# Swapping residues in an antibody against a DUF3718 domain-containing protein

The antibody covered a lysine- and arginine-rich surface of its target, a DUF3718 domain-containing protein from Colwelliaceae. The patch took in loop and helix residues, with leucines and a histidine among the charges.

Target sequence: MKVTYYIVFFVFTYTLLPTPSYAFNISKNICEYIAADDKKRLRKLLKQNRLKLRKLFTHISCNADNMLIFAAKRKTNKVGELLVKKLPKEVLKEHLAETESLSPEIATLIKERIK

Starting antibody Fv: VH: DVQLQESGPSLVKPSQTLSLTCSVTGDTRGVFGWSWIRKFPGNRLEYMGYVSKDGETGYNPSLKSRISITRDTSKNQYYLDLNSVTTEDTATYYCANDDGDYWGQGTLVTVSA VL: DIVLTQSPATLSVTPGNSVSLSCRASQSVLKLLHWYQQKSHESPRLLIKFASTLESGIPSRFSGSGSGTDFTLSINSVETEDFGMYFCQQSLSDPDTFGGGTKLEIK

Modelled complex:
């Protein structure tokens, strides 16, 4: 009897509380995968959610940088390759000079894509 | 400023290809690409697809087998081809820039025998 | 596909009063939610981009709020020119999708 009351009360309390903040955060996950050079998880996230990288690029900041510059600063070349494949050529051209000063490897990929 | 205008037939028979042209004038700096959107009777809007300035395309999966969006950059024209139409394709068709800042006036296309 | 559900379907208002229109997404669209106005025989007109950014040339009586799944378009002191259809659109995930619309009409 007493155990049943505590179980019911505990369940009722959880159902009345607002759910925890929605911890799933696509922008946080993207930034973490870029930082870890985790191309596989980033590609999976983009594909499973059918995310349009061209639309996300202007909205998501990683440590005050856009995704491409963030990857270049961290020299995360596997993720950098994915970003260079997926981003519009006009975006790549706009960021080529800054990327080159940060990561010659990623800048080479940009130059090949926009050739 | 950018201006868009749709043109093409107002009547298409079932099983035929619907072909529309979007003519673009004005300063297109800062525009990354062009989209086609249609509005069905009953006020339902459907995003059909996109073509970038670089010629890359993205299509609504519901239309992927029937849709083609192409461009002629020398004419500043963008084309929609929708194959094998049915009466369910009757709608007002719009072209717009990808960011949705600029829209054409729309053209009503009726699909009927 | 991400479903956007707009409510109410029709909103009757006396000019001068304020209104709020709801758009709910079936999953998070972050802030990649945009609002359009469409009057009879006109093309859609972008009002609000990225949930809360007012498009250039749009009157300041329009505002947007929300993120994730719940979004609101507010019109402070509705004017007669504001009557028409309002649509939300998400651009996060392919394909882009639109809500079913809210008709704003004179009471």
């Amino acid at each position: 009897m007493k155990v049943t009351y505590y179980i019911v009360f505990f369940v009722f309390t959880y159902t009345l509380l607002p759910t925890p903040s929605y911890a799933f955060n696509i922008s946080k996950n993207i930034c973490e995968y870029i930082a870890a050079d985790d191309k596989k998880r980033l590609r999976k996230l983009l594909k499973q959610n059918r995310l349009k990288l061209r639309k996300l690029f202007t909205h998501i900041s990683c440590n005050a940088d856009n995704m491409l510059i963030f990857a270049a600063k961290r020299k995360t070349n596997k993720v950098g390759e994915l970003l260079v494949k997926k981003l519009p050529k006009e975006v790549l051209k706009e960021h080529l000079a800054e990327t080159e000063s940060l990561s010659p490897e990623i800048a080479t990929l940009i130059k090949e894509r926009i050739k | 400023d950018v201006q868009l205008q749709e043109s093409g037939p107002s009547l298409v028979k079932p099983s035929q290809t619907l072909s529309l042209t979007c003519s673009v004038t004005g300063d297109t700096r800062g525009v990354f690409g062009w989209s086609w959107i249609r509005k069905f009777p009953g006020n339902r809007l459907e995003y059909m697809g996109y073509v970038s300035k670089d010629g890359e395309t993205g299509y609504n999966p519901s239309l992927k087998s029937r849709i083609s969006i192409t461009r002629d950059t020398s004419k500043n024209q963008y084309y929609l081809d929708l194959n094998s139409v049915t009466t369910e394709d009757t709608a007002t068709y719009y072209c717009a820039n990808d960011d949705g800042d600029y829209w054409g006036q729309g053209t009503l296309v009726t699909v009927s025998a | 596909d991400i479903v956007l559900t707009q409510s109410p379907a029709t909103l009757s208002v006396t000019p001068g009063n304020s209104v709020s229109l709801s758009c709910r997404a079936s999953q998070s669209v972050l802030k990649l939610l945009h609002w359009y106005q469409q009057k009879s025989h006109e093309s859609p007109r972008l009002l609000i981009k990225f949930a809360s950014t007012l498009e250039s040339g749009i009157p300041s009586r329009f505002s947007g709020s929300g993120s994730g799944t719940d979004f609101t378009l507010s019109i402070n002191s509705v004017e007669t020119e504001d009557f028409g259809m309002y649509f939300c659109q998400q651009s996060l995930s392919d394909p882009d999708t639109f809500g079913g619309g809210t008709k704003l009409e004179i009471k």

Residues are numbered sequentially along each chain, not by an antibody convention. Nothing here was made or tested in a laboratory, and all structures and binding outcomes were computed.

At the start, light-chain CDR-L3 lay along target residues N49 to L56, while CDR-L1 touched target I26, K55 and H59. Heavy-chain CDR-H3 faced target R54 and K55, and CDR-H1 and CDR-H2 reached target E90 and K89.

## 1. Light-chain L32Q/S91R

Against the starting design, the light-chain L32Q/S91R mutant lost on predicted affinity. L32 had packed against target K55 and H59, whereas glutamine hydrogen-bonded to the K55 backbone. S91 had also rested against K55, but arginine only grazed it.

Heavy-chain D98 and D99 lost their salt bridges to that lysine, although light-chain D96 gained one. A new positive charge may have disturbed the acidic cluster around K55, but neither swap was tested alone.

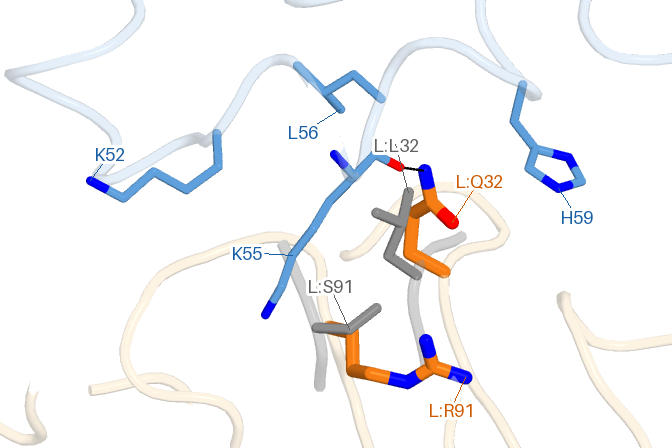
Light-chain L32Q/S91R near target K52, K55, L56 and H59, with old side chains gray, new ones orange and target residues blue. Here and below, any dashes link polar atoms that lie close in one sampled model; a bond that most other predictions lack is treated as absent in the text.

## 2. Heavy-chain E56A and light-chain K31R

With heavy-chain E56A and light-chain K31R in place, the binder was predicted to roughly match the starting design. Neither residue at heavy-chain 56 made lasting contact with the target. Light-chain K31 and L30 lost their packing against target H59, but light-chain F50 took it up, perhaps compensating. The swaps were not kept.

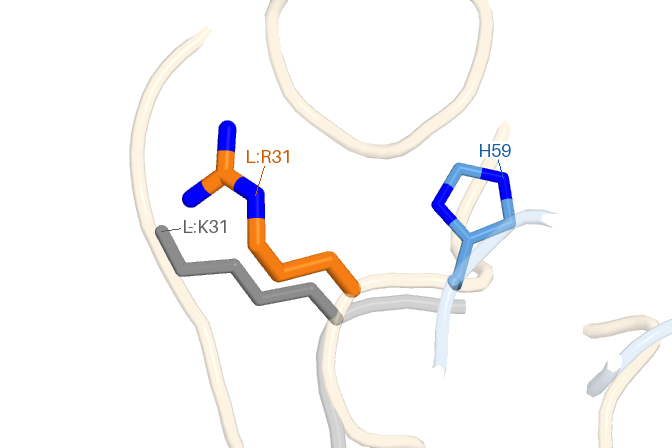
Light-chain K31R beside target H59.

## 3. Heavy-chain E56W

This mutant carried heavy-chain E56W and, in the model, fell far short of the starting design. The glutamate had no stable target contact to lose, yet the mutant could not be placed reliably on the target. Since alanine had been tolerated in the previous pair, tryptophan's bulk was a plausible cause, though the contacts could not confirm it.

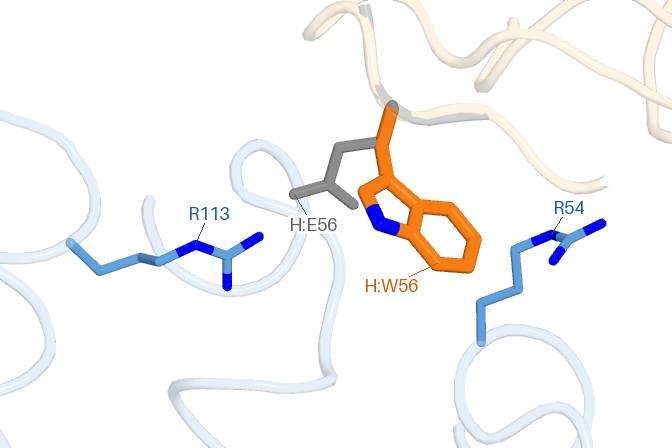
Heavy-chain E56W overlaid on the earlier pose, near target R54 and R113.

## 4. Heavy-chain D54T and light-chain L32E

The model suggested that heavy-chain D54T with light-chain L32E hindered recognition of the target. D54 had packed against target K89 and hydrogen-bonded to its backbone, while the shorter-reaching threonine hardly met it. Light-chain E32 preserved the packing on target K55 and H59 and added a hydrogen bond to H59.

The antibody also shifted: heavy-chain F32 moved from target E90 to R54, and heavy-chain Y50 left R54. The new hydrogen bond apparently could not offset these changes.

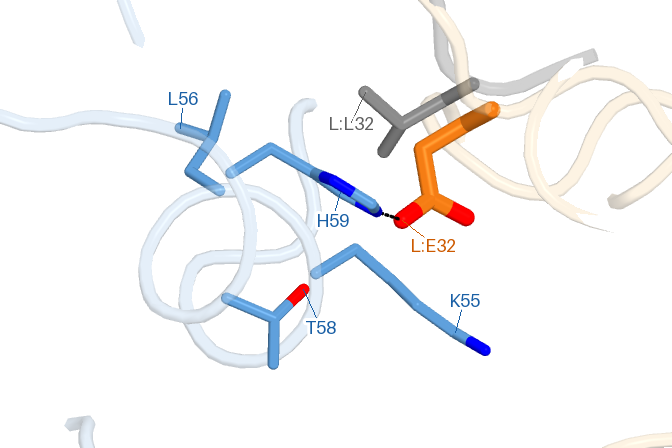
Light-chain L32E among target K55, L56, T58 and H59.

## 5. Light-chain S91A

Carrying light-chain S91A, the antibody was expected to be a weaker binder than the starting design. Position 91 gained a backbone hydrogen bond to target K52 but stopped packing against K55, and light-chain L30 slipped off target H59. Alanine lacks serine's hydroxyl, so a polar group may suit this spot beside a lysine.

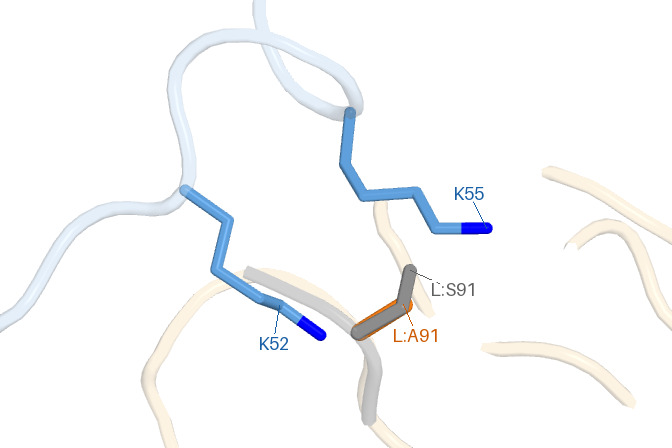
Light-chain S91A beside target K52 and K55.

## 6. Heavy-chain D98S and light-chain L92I

The mutant with heavy-chain D98S and light-chain L92I lost heavily on predicted affinity. Serine retained the backbone hydrogen bond to target K55 but, being uncharged, gave up the salt bridges to R54 and K55. Isoleucine reproduced leucine's packing on target L51 and L56 and its backbone bond with K52. The missing charge was therefore the likelier cause.

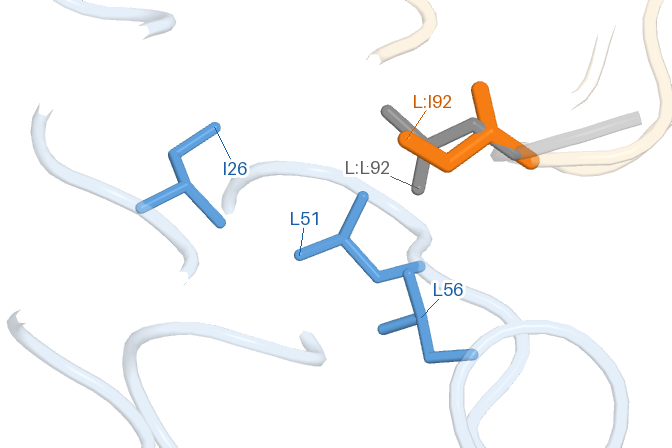
Light-chain L92I with target I26, L51 and L56.

## 7. Heavy-chain F32Y

With heavy-chain F32Y, the binder appeared to equal the starting design in predicted affinity. Phenylalanine had packed against target E90. Tyrosine also reached P88 and V91 and hydrogen-bonded to target E94. A hydroxyl must give up water to form such a bond, which may explain why the extra contacts brought no clear gain. The swap was left out.

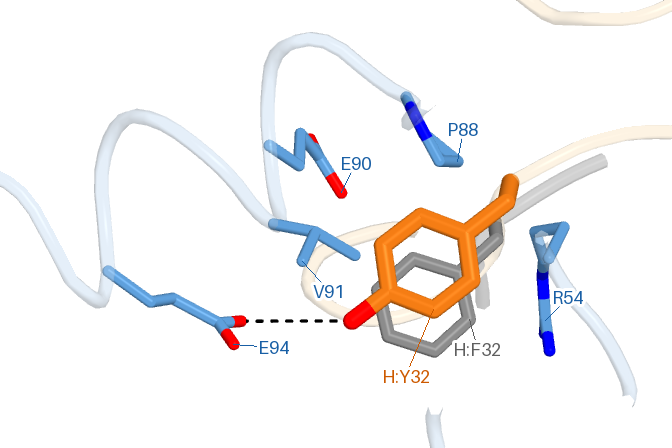
Heavy-chain F32Y near target R54, P88, E90, V91 and E94.

## 8. Light-chain D94E/D96R

This mutant combined light-chain D94E/D96R and was predicted to bind far more weakly than the starting design. Each aspartate had formed a salt bridge with target K52, and the D94 backbone had hydrogen-bonded to target R50. No dependable pose emerged for the mutant. Arginine probably repelled K52, although the longer glutamate may also have fitted poorly.

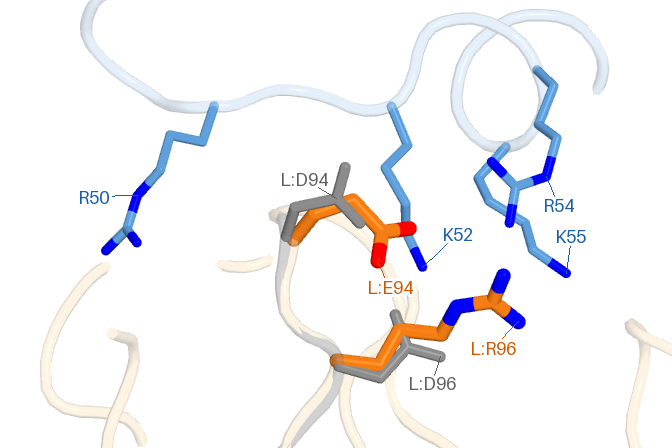
Light-chain D94E/D96R overlaid on the earlier pose, with target R50, K52, R54 and K55.

## 9. Heavy-chain D98H and light-chain D96H

The model indicated that heavy-chain D98H with light-chain D96H severely impaired recognition. The binding arrangement became uncertain. Histidine is bulkier than aspartate and mostly neutral, so it was unlikely to replace the salt bridges from D98 to target R54 and K55, or from D96 to target K52.

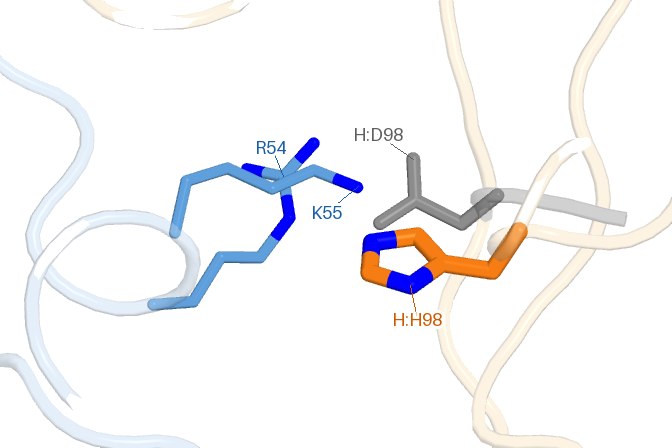
Heavy-chain D98H overlaid on the earlier pose, beside target R54 and K55.

## 10. Heavy-chain D99K and light-chain S93D

Carrying heavy-chain D99K and light-chain S93D, the antibody was predicted to be a much weaker binder, and its position on the target was unresolved. D99 had paired with target K55, so lysine would have set like charges together. S93 had hydrogen-bonded to the backbone of target N49, and aspartate lacks its hydroxyl donor. Either swap could have been responsible.

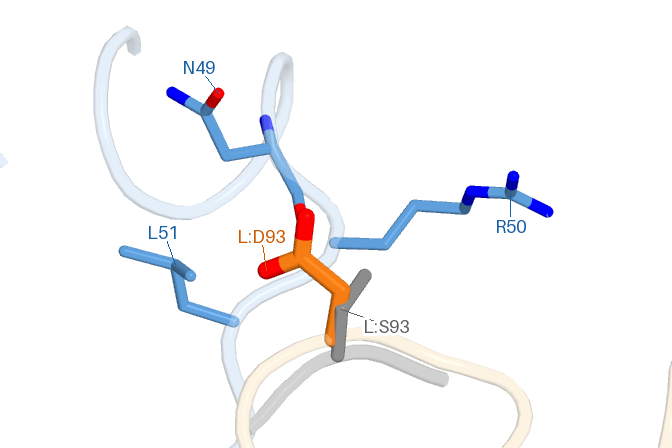
Light-chain S93D overlaid on the earlier pose, near target N49, R50 and L51.

## 11. Light-chain P95D

Against the starting design, light-chain P95D lost by a wide margin on computed affinity. Proline and aspartate alike only brushed target R50. Farther away, heavy-chain D98 lost its salt bridge to target K55, and light-chain F50 replaced L30 and K31 against target H59. Proline restricts the backbone, so it may have held CDR-L3 in a useful shape.

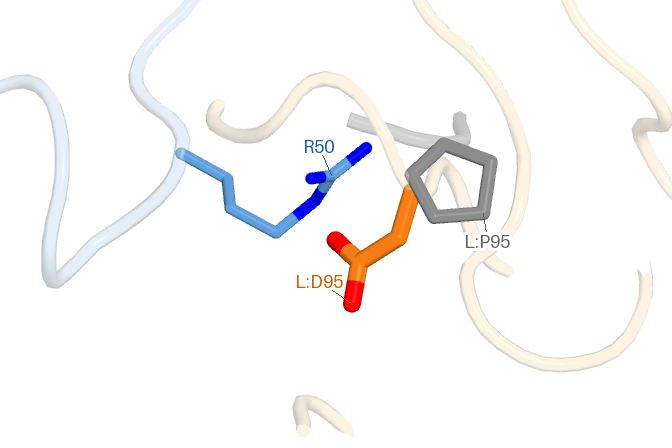
Light-chain P95D beside target R50.

## 12. Heavy-chain Y50F and light-chain P95L

With heavy-chain Y50F and light-chain P95L, the binder was expected to perform far below the starting design. Y50 had packed against target R54, and P95 had skimmed target R50, but the mutant yielded no trustworthy pose. Losing proline again fitted a role in loop shape, though the missing tyrosine hydroxyl could also have mattered.

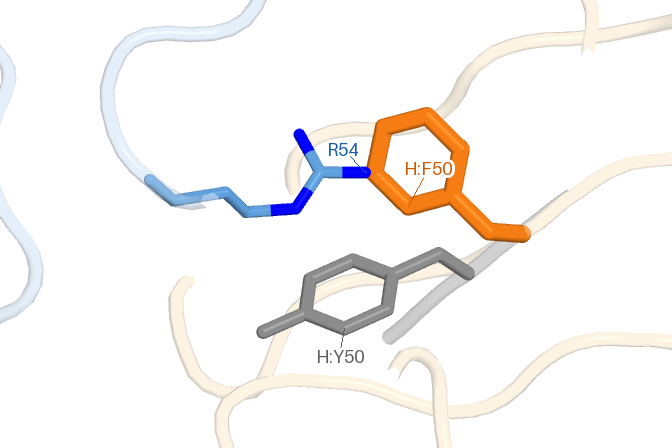
Heavy-chain Y50F beside target R54.

## 13. Light-chain L92Q/D94Y

This mutant carried light-chain L92Q/D94Y and trailed the starting design badly in predicted binding. The model could not settle how it sat. Glutamine put a polar group where leucine had packed against target L51 and L56, while tyrosine removed an acid paired with target K52. Both swaps plausibly weakened the grip of CDR-L3.

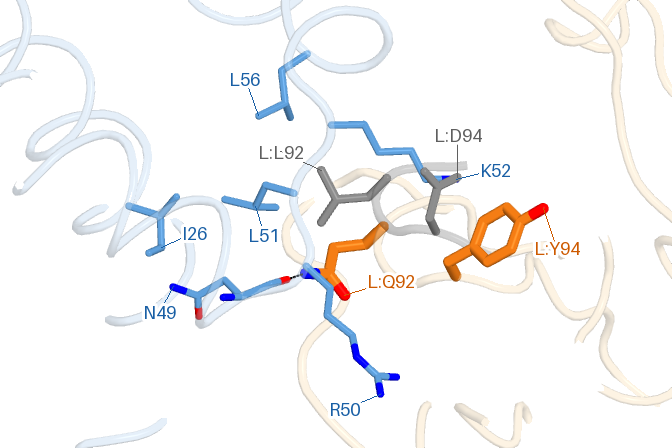
Light-chain L92Q/D94Y with target I26, N49, R50, L51, K52 and L56.

## 14. Heavy-chain S52L and light-chain S91D

The model suggested that heavy-chain S52L with light-chain S91D enhanced recognition. S52 had made no persistent contact, whereas leucine packed against target R54. Light-chain D91 kept serine's packing on target K55 and added a salt bridge to it, along with a backbone hydrogen bond to target K52. Light-chain F50 took over from L30 and K31 at target H59.

Leucine can cover the nonpolar stem of an arginine, and aspartate complements a lysine, so either swap could have helped. Both were carried forward in the best design so far.

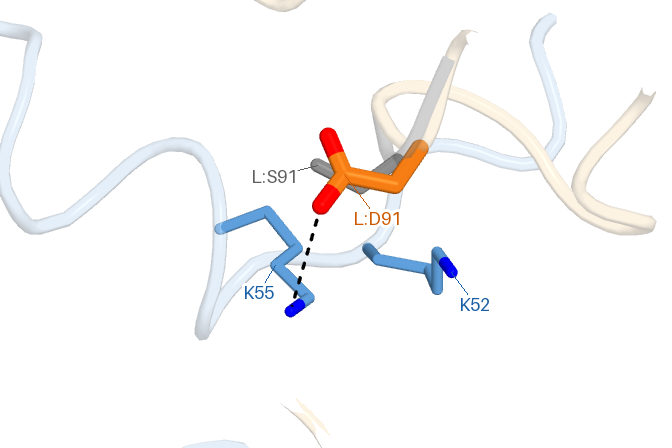
Light-chain S91D beside target K52 and K55.

## 15. Heavy-chain D54E

Carrying heavy-chain D54E, the antibody was predicted to be a stronger binder than the best design so far. In that design, D54 packed against target K89 and formed a salt bridge with target R113. Glutamate kept these contacts and hydrogen-bonded to the K89 backbone, while heavy-chain G30 gained a backbone hydrogen bond to target E90.

The extra methylene probably let the acid span K89 and R113 more comfortably. The swap was kept.

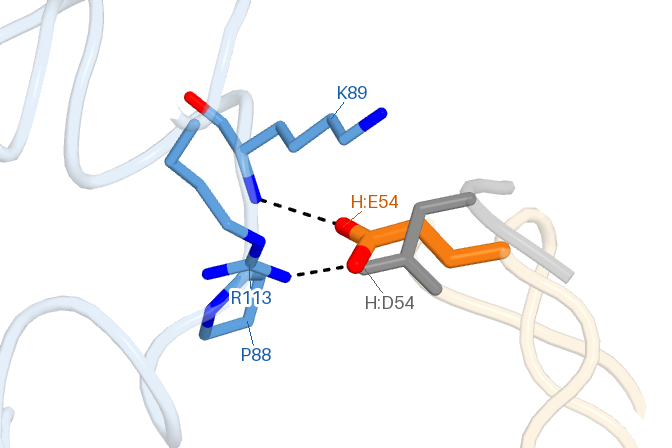
Heavy-chain D54E with target P88, K89 and R113.

## 16. Heavy-chain Y50L and light-chain D91E

Against the best design so far, heavy-chain Y50L with light-chain D91E lost sharply on predicted affinity. Leucine scarcely reached target R54, against which tyrosine had packed. E91 kept the packing and salt bridge with target K55 but lost the backbone hydrogen bond to K52. An aromatic ring may suit the arginine better, or the longer acid may have strained the fit; the pair did not separate these explanations.

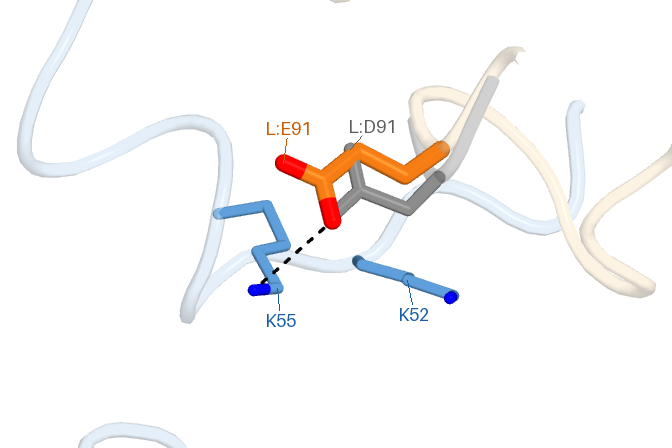
Light-chain D91E beside target K52 and K55.

## 17. Heavy-chain E54S

With heavy-chain E54S in place, the binder was predicted to underperform the best design so far. Serine held none of glutamate's contacts with target K89 and R113, and heavy-chain G30 lost its bond to target E90. Like threonine earlier, it seemed to lack the reach and charge this position favored.

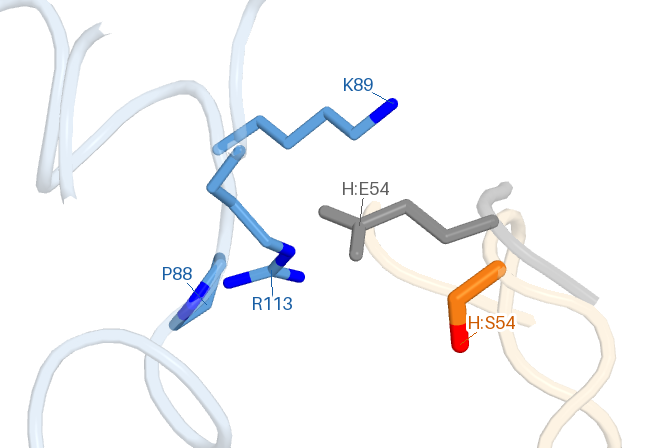
Heavy-chain E54S near target P88, K89 and R113.

## 18. Heavy-chain G100L and light-chain L92I

This mutant carried heavy-chain G100L and light-chain L92I, and it outperformed the best design so far in modelled binding. Neither residue at heavy-chain 100 touched the target consistently. I92 preserved the contacts with target L51, K52 and L56. Light-chain F50 gained packing on target H59, while light-chain D91 lost its backbone bond to K52.

These contacts did not clearly explain the gain. Leucine may have steadied CDR-H3, or isoleucine may have fitted more snugly. Both were kept, and the result supported D98S as the main problem in mutant 6.

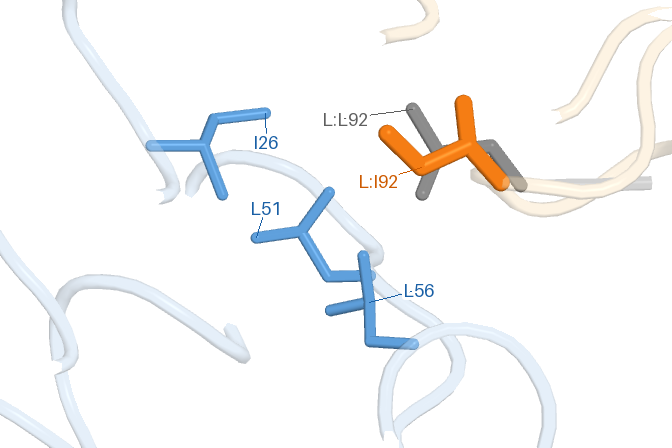
Light-chain L92I against target I26, L51 and L56.

## What the predictions favor

The best design overall combined heavy-chain S52L/D54E/G100L with light-chain S91D/L92I. It had a confidently modelled interface and was predicted to bind far better than the starting design.

Final antibody Fv: VH: DVQLQESGPSLVKPSQTLSLTCSVTGDTRGVFGWSWIRKFPGNRLEYMGYVLKEGETGYNPSLKSRISITRDTSKNQYYLDLNSVTTEDTATYYCANDDLDYWGQGTLVTVSA VL: DIVLTQSPATLSVTPGNSVSLSCRASQSVLKLLHWYQQKSHESPRLLIKFASTLESGIPSRFSGSGSGTDFTLSINSVETEDFGMYFCQQDISDPDTFGGGTKLEIK

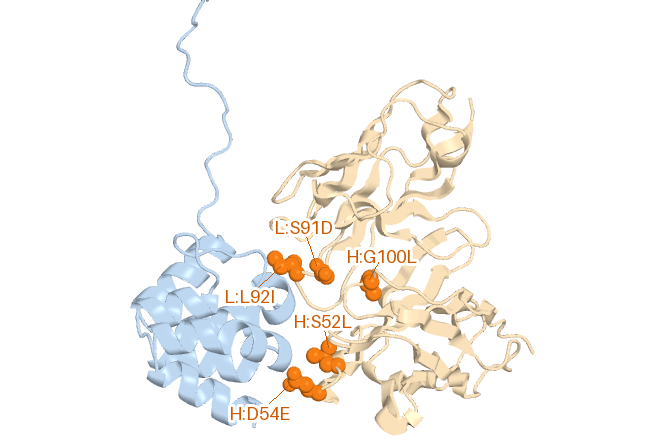
The final complex, with the target pale blue, the antibody pale orange and side chains that differ from the start as orange spheres.

The predictions favored acids placed against the target's basic side chains: heavy-chain D98 at R54 and K55, heavy-chain D99 and light-chain D91 at K55, and light-chain D94 and D96 at K52. At heavy-chain 54, the longer glutamate was preferred for reaching target K89 and R113.

Around those charges, the favored design had a branched hydrophobic residue at light-chain 92 against target L51 and L56, and heavy-chain Y50 and L52 against target R54. Light-chain L32 and F50 covered target H59, light-chain S93 hydrogen-bonded to the target backbone, and either phenylalanine or tyrosine served at heavy-chain 32.

The predictions argued against removing or reversing the interface acids, replacing light-chain P95, or putting tryptophan at heavy-chain 56. Several of those warnings rested on paired swaps, but the single swaps at light-chain 95 and heavy-chain 56 suggested that even residues with little target contact need to be changed with care.